A tryptophan on one of the helices of a Bacillaceae arsenate reductase (the thioredoxin-coupled type) marks the site studied here. Near it runs a long target helix that mixes small hydrophobic side chains with charged ones. The binder is a helical miniprotein of 65 residues.

Target sequence: MTNNLLYFLSPHHNRSVIAEAWAEKSKLANWSFISSSWDGVMRDPLSIKAMQEVNIDLTTKPTQQLNNVLLEKASCIIAIYDFQNDPVPPLPSRFKNKLVQWNIPAPLKTSIDDIEKWAKYQEVCDTIAVNVKDLEGTLNFTY

Starting binder: SLRRLVERFFETPRSRINEAFFRAFGYEIDSPEELRRLIRSFSEEEVLEFLQSFRKFLLESFEER

Modelled complex:
């Protein structure tokens, strides 16, 4: 039985679905996880491939947009975006008390070098995993 | 440029998993300067292997009970 919903958001449902997938592997036993976009949907094939290297299949996860029902149900909302370059999450102010923000740039920067582009995708996936792993200490303690 | 990516990844906010990784693999990294010296001592292949070792360590931390 889970009593708590963790709702991951990112502009295009790329970084947020990665966080959802890592959270499903975490030791957060009383939590369920879901993710959405707030600025359209674009699933990045290189992010899918990077996650496949750790045996996580993002293609099984449906795309979805920000949902007010999920915002109300969530015990915690995590917005993942680039604070300088991405649009801010369009959330009503009543959700601020359960909103956490992670400043994680998108891997979609232009690059001449394919190895560097691949490393940027791995970096984003791993940064998200580290943040999700750190949640085990925070969320298990607080809730 | 791969080196810089790896340096930046490990220099940004400290986490328990990063520290556990360094400890498990015998790295004494207490500052960004020490990390840069370590990464600069690697060939490009060693940089990639270092990153992949971290990914494996991270995955294992999710699978352990």
């Amino acid at each position: 039985m889970t009593n708590n919903l963790l709702y991951f958001l990112s502009p295009h449902h790329n970084r947020s679905v990665i966080a959802e997938a890592w959270a499903e592997k975490s030791k957060l036993a009383n939590w369920s996880f879901i993710s959405s976009s707030w600025d359209g949907v674009m699933r990045d094939p290189l992010s899918i491939k990077a996650m496949q290297e750790v045996n996580i299949d993002l293609t099984t996860k449906p795309t979805q947009q920000l949902n007010n029902v999920l915002l109300e149900k969530a015990s915690c909302i995590i917005a993942i975006y680039d604070f300088q370059n991405d649009p801010v999450p369009p959330l009503p102010s009543r959700f601020k008390n359960k909103l956490v923000q992670w400043n994680i740039p998108a891997p979609l920067k232009t690059s001449i070098d394919d190895i560097e582009k691949w490393a940027k995708y791995q970096e984003v996936c791993d940064t998200i995993a580290v943040n999700v792993k750190d949640l085990e200490g925070t969320l298990n303690f607080t809730y | 440029s791969l080196r810089r990516l790896v340096e930046r990844f490990f220099e940004t906010p400290r986490s328990r998993i990063n520290e556990a990784f360094f400890r498990a693999f015998g790295y004494e990294i207490d500052s960004p300067e020490e990390l840069r010296r370590l990464i600069r001592s690697f060939s490009e292949e060693e940089v990639l292997e270092f990153l992949q070792s971290f990914r494996k360590f991270l995955l294992e931390s999710f699978e352990e009970r």

All structures and binding effects described here are computed, and none is measured in a laboratory.

At the start, the binder's fourth helix lies across the site, with F62 among target W22, K25, S26, A129, V132 and K133. Binder I17, F54 and L58 meet at target V130, binder R55 forms a salt bridge with target D126, and the binder's first helix adds L5 and F9. Each step mutates the current lead, initially this design, and is compared with it.

## Step 1

L5F + F54L is predicted to weaken binding. In the lead, binder L5 rests against target A119, K120 and E123, and binder F54 covers target V130. The variant cannot be placed reliably, so its contacts are unknown. A ring may be too bulky at position 5, or leucine too small at 54. The starting design stays.

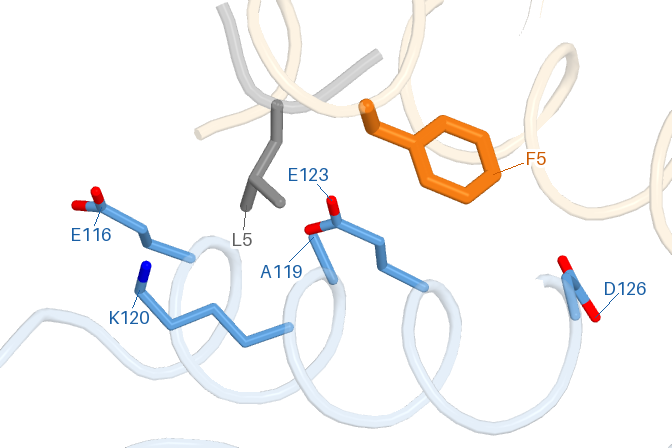
L5F near target A119, K120 and E123, with the old side chain gray, the new one orange and target residues blue. These views use one predicted model apiece and draw its polar contacts as dashes; a bond that most other predictions lack is treated as absent in the text.

## Step 2

With I17L + L58F, the binder is less likely to bind, by the model. I17 on the second helix touches target V130, while L58 on the fourth lies against target D126, A129 and V130. Both replacements stay hydrophobic, yet no dependable pose emerges, which suggests that shape matters here. Neither is kept.

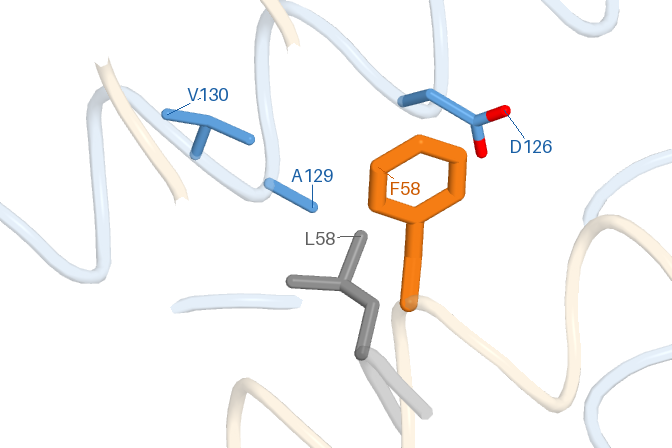
L58F beside target D126, A129 and V130.

## Step 3

L5I + N18Q is predicted to stabilize the complex. Binder I5 keeps target A119 and E123 and trades K120 for E116. At binder position 18, a faint touch on target V130 fades, while binder L48 gains contact with target W118. The branched isoleucine may seat the first helix better, though its effect cannot be separated from the glutamine's. This becomes the current lead.

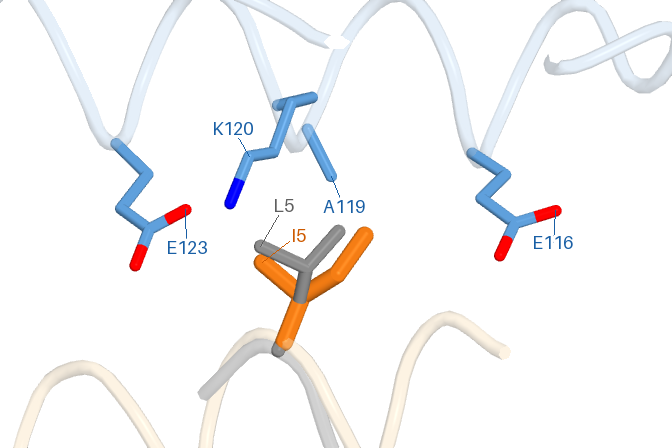
L5I among target E116, A119, K120 and E123.

## Step 4

After L58F + E64L, the modelled interaction gets much weaker. The lead's L58 sits on target A129 and V130, and its E64 has a backbone hydrogen bond with target K27. The variant's placement is too uncertain to read. Phenylalanine at 58 again accompanies a setback, perhaps because a ring cannot lie so close to the target helix, but E64L may contribute. Both are dropped.

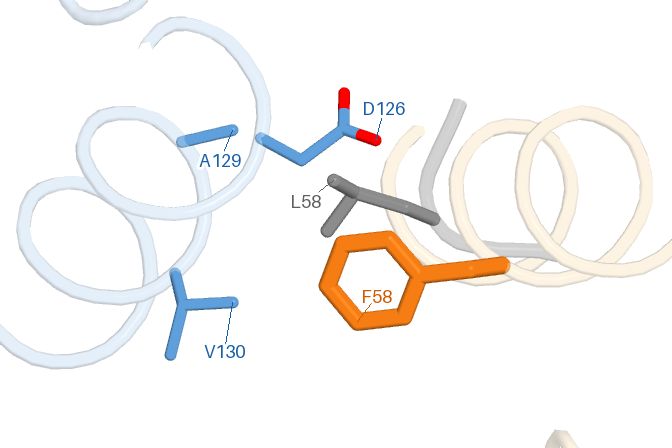
L58F with target D126, A129 and V130.

## Step 5

Q52L + L58R + F62Y + E64W is predicted to destabilize the complex severely. In the lead, Q52 only grazes target W118 and E64 meets target K27, whereas L58 and F62 cover the hydrophobic patch around target A129. Putting a charge and a hydroxyl on that patch is plausibly costly. With four mutations and no trustworthy pose, the cause stays open. The lead is unchanged.

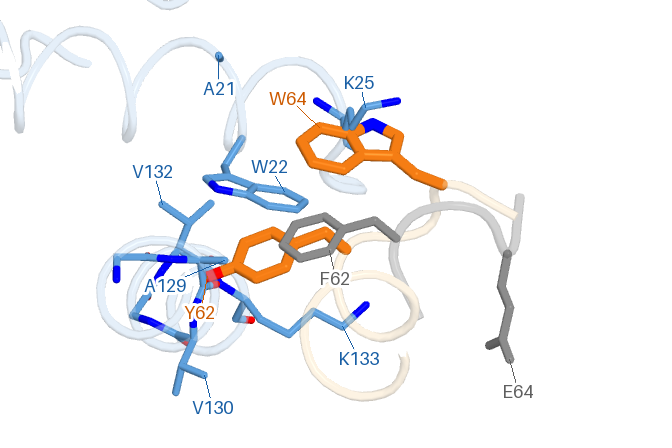
F62Y and E64W near target W22, K25, A129, V132 and K133, with the variant laid onto the earlier design's pose.

## Step 6

R16P + F25Q makes the binder more likely to bind, by the model. Both sit on the binder's second helix, and neither originally holds a lasting target contact. P16 now brushes target D134, Q25 makes no steady contact, and binder R55 shifts its packing from target D126 to V54. These small differences do not explain the gain, although proline may favor the start of this helix. Both carry forward.

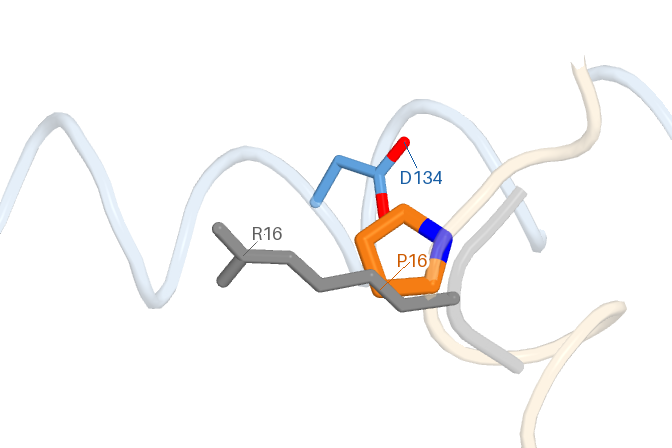
R16P near target D134.

## Step 7

P16N + R65W is predicted to weaken binding. Binder N16 skims target D134 just as the proline does. At the binder's C-terminus, tryptophan loses the arginine's light touch on target K27, while binder R55 regains packing on target D126. The contacts offer little explanation, though a lost proline or an unpartnered aromatic ring could each carry a cost. The lead stands.

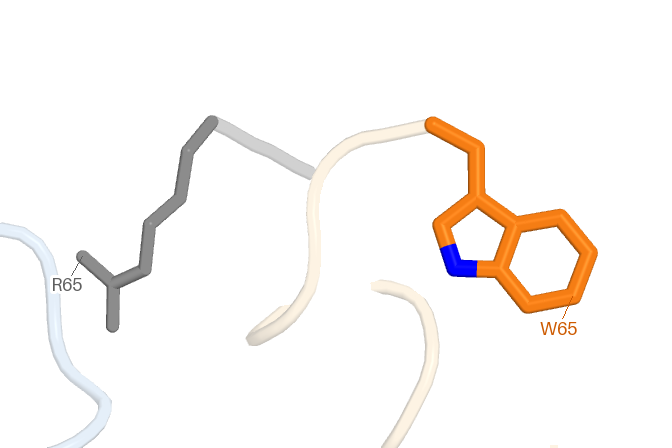
R65W, with the old binder laid onto the new pose and no target residue close enough to draw.

## Step 8

With S15F + L59R + S61T + R65H, the modelled interaction gets weaker. Binder F15 spreads over target V130, N131 and D134, H65 leans on target K27, and binder R8 gains a salt bridge to target E123. However, R59 keeps target V54 but loses W22, and T61 replaces a backbone hydrogen bond to target K133 with simple packing. Binder F62 also loses target V132, and binder R55 exchanges a hydrogen bond to target Q122 for one to the A50 backbone. Disturbing the fourth helix may outweigh the added contacts. None of the four is kept.

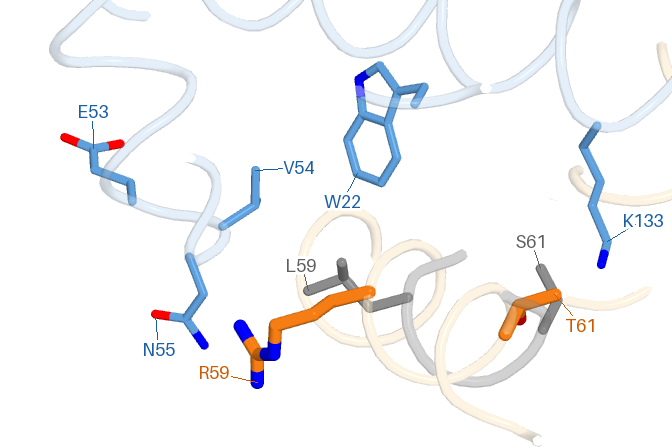
L59R and S61T near target W22, V54 and K133.

## Step 9

F9L is predicted to strengthen binding. The phenylalanine on the binder's first helix presses against target E123, D126 and T127, which leucine touches only lightly. Meanwhile, binder R8 forms a salt bridge with target E123, binder I17 reaches target K133, and binder S61 adds a hydrogen bond to that lysine. This single mutation suggests that less bulk over a polar stretch lets other residues settle in. L9 joins the lead.

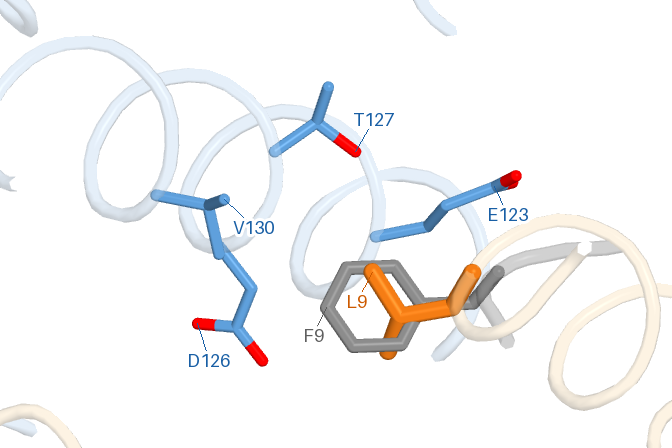
F9L facing target E123, D126, T127 and V130.

## Step 10

R37E + L48Y + L59A + R65N is predicted to stabilize the complex. Binder Y48 lies on target I115, whereas the leucine lay on W118. A59 retains target V54 and gives up W22, so losing that contact is tolerable here. Neither E37 nor N65 engages the target steadily. Binder Q52 gains a hydrogen bond to target Q122 and binder R55 again rests on target D126, while binder S61 loses a backbone hydrogen bond to target K27. A tyrosine ring plausibly suits I115, but no mutation is isolated. All four enter the lead.

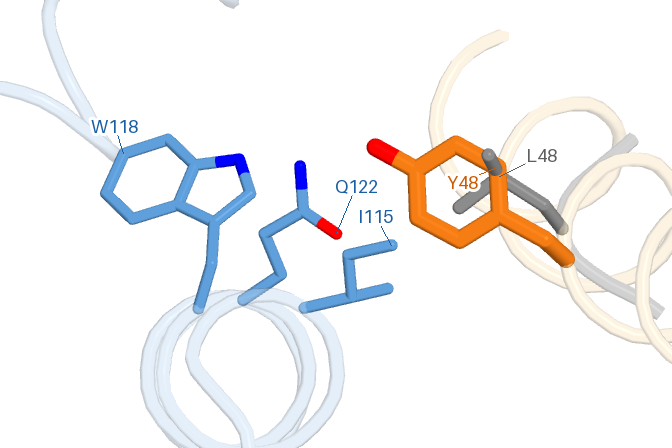
L48Y near target I115, W118 and Q122.

## Step 11

R8G + V47A leaves predicted binding essentially unchanged. Glycine removes binder R8's salt bridge and packing with target E123, and position 47 has no steady contact either way. Binder I5, L9 and L51 pick up target E116, E123 and A119, respectively. The salt bridge may be worth little, or these contacts may compensate. The lead keeps R8 and V47.

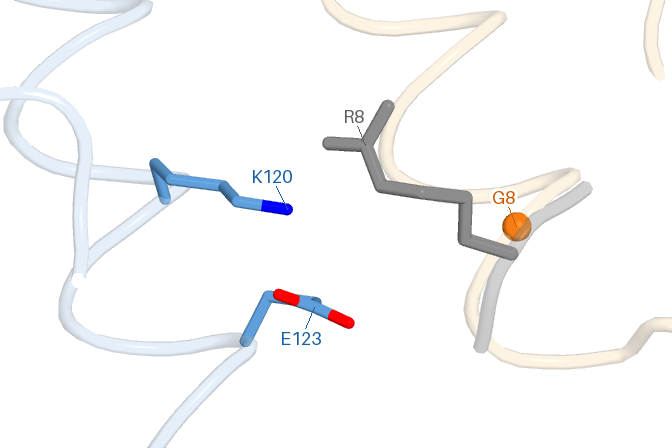
R8G beside target K120 and E123.

## Step 12

Following E11P + S53D, the modelled interaction gets stronger. Position 11 lies in a binder loop and 53 on its fourth helix, and neither has a persistent target contact before or after. The contacts therefore give no reason, although proline might stiffen the loop. Both mutations are carried forward.

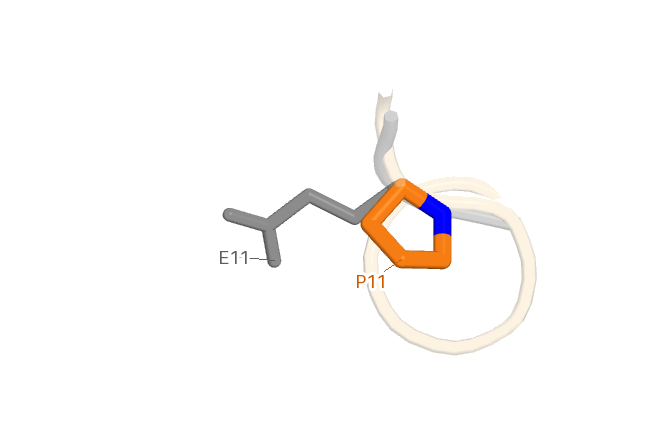
E11P, with no target residue near enough to be drawn.

## Step 13

Q52E + F62L is predicted to weaken binding sharply. Binder E52 loses the glutamine's hydrogen bond to target Q122 and brings a negative charge toward an acidic surface. L62 still reaches target W22, A129 and K133, but no longer K25, S26 or V132, so it probably underfills the pocket. Binder A59 gains target W22, while binder R55 loses its hydrogen bond to the target A50 backbone. Either mutation could be responsible, and the lead remains.

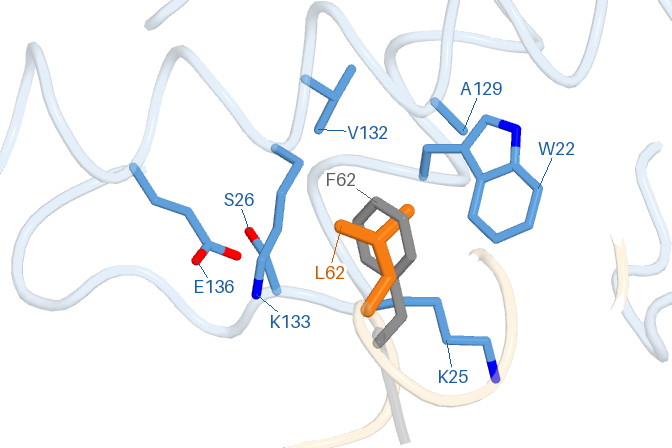
F62L among target W22, K25, S26, A129, V132 and K133.

## Step 14

I17F + F54T leaves the binder far less likely to bind, by the model. Binder F17 keeps target V130 but loses K133, and the small, polar T54 loses the phenylalanine's contact with V130. Binder L9 also leaves target D126, and a hydrogen bond between binder S15 and target D134 disappears. A ring at 17 apparently cannot make up for one removed at 54. The pair is discarded.

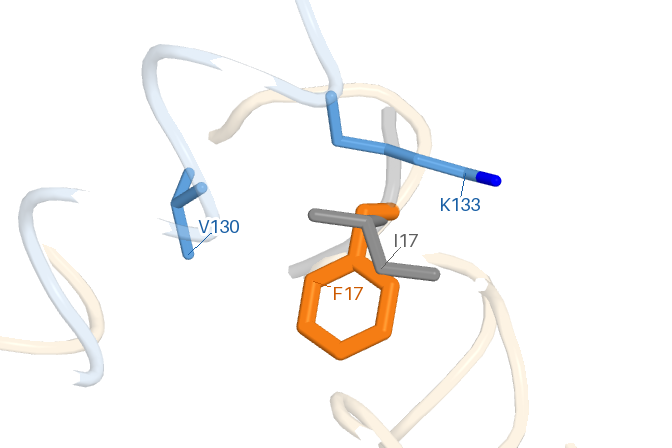
I17F next to target V130 and K133.

## Step 15

R55M is predicted to destabilize the complex. The lead's arginine forms salt bridges with target E53 and D126 and a hydrogen bond to the target A50 backbone. Methionine lies against target V54 and Q122 but replaces none of these polar links. Binder Y48 and Q52 gain target W118, while the Q52 hydrogen bond to target Q122 and the L9 and L58 contacts with target D126 and A129 go. This acidic spot seems to need a positive hydrogen-bond donor, and R55 stays.

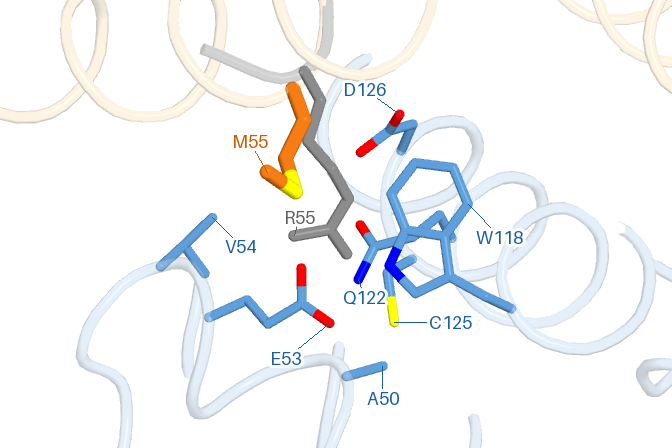
R55M near target A50, E53, V54, Q122 and D126.

## Step 16

With L2Y + Q52L + F54L + L58F, the modelled interaction gets far weaker. In the lead, L2 touches target I115, Q52 hydrogen-bonds to target Q122, and F54 and L58 share target V130. No credible pose remains to inspect. Exchanging the ring and the leucine may spoil the fit around V130, though the other mutations could also matter. The lead is retained.

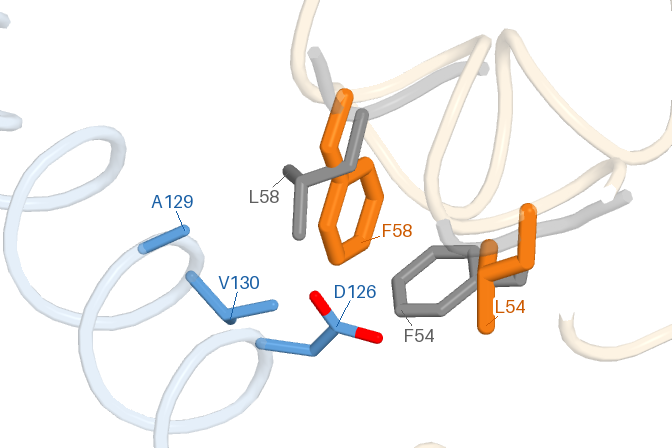
L58F and F54L by target D126, A129 and V130.

## The final design

The best design is the lead from step 12, which carries L5I + F9L + E11P + R16P + N18Q + F25Q + R37E + L48Y + S53D + L59A + R65N. It is predicted to bind far more strongly than the start, and its interface is modelled with confidence.

Final binder: SLRRIVERLFPTPRSPIQEAFFRAQGYEIDSPEELRELIRSFSEEEVYEFLQDFRKFLAESFEEN

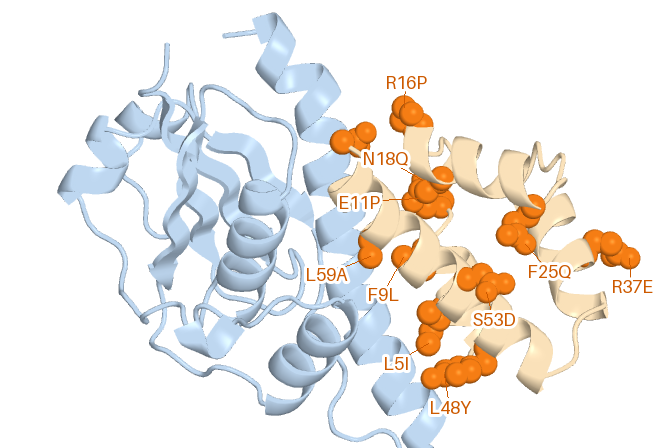
The whole final complex, with the target pale blue, the binder pale orange and side chains that differ from the start as orange spheres.

## What this target wants

The predictions favor a hydrophobic center on the binder: phenylalanine at 62 filling the pocket by target W22 and V132, leucine at 58 over target A129, and I17 and F54 around target V130. Every variant altering these positions fares worse in the model, although always with other mutations present.

Single mutations give the clearest preferences: arginine over methionine at binder position 55, between target E53 and D126, and leucine over phenylalanine at 9. With less certainty, the predictions favor binder I5 near target A119, Y48 on target I115, a small residue at 59, hydrogen bonds from Q52 and S61 to target Q122 and K133, and prolines at 11 and 16.

They argue against bulky rings at binder positions 9 and 58, smaller side chains at 54 and 62, and loss of the charge at 55, and more tentatively against arginine at 58 or 59.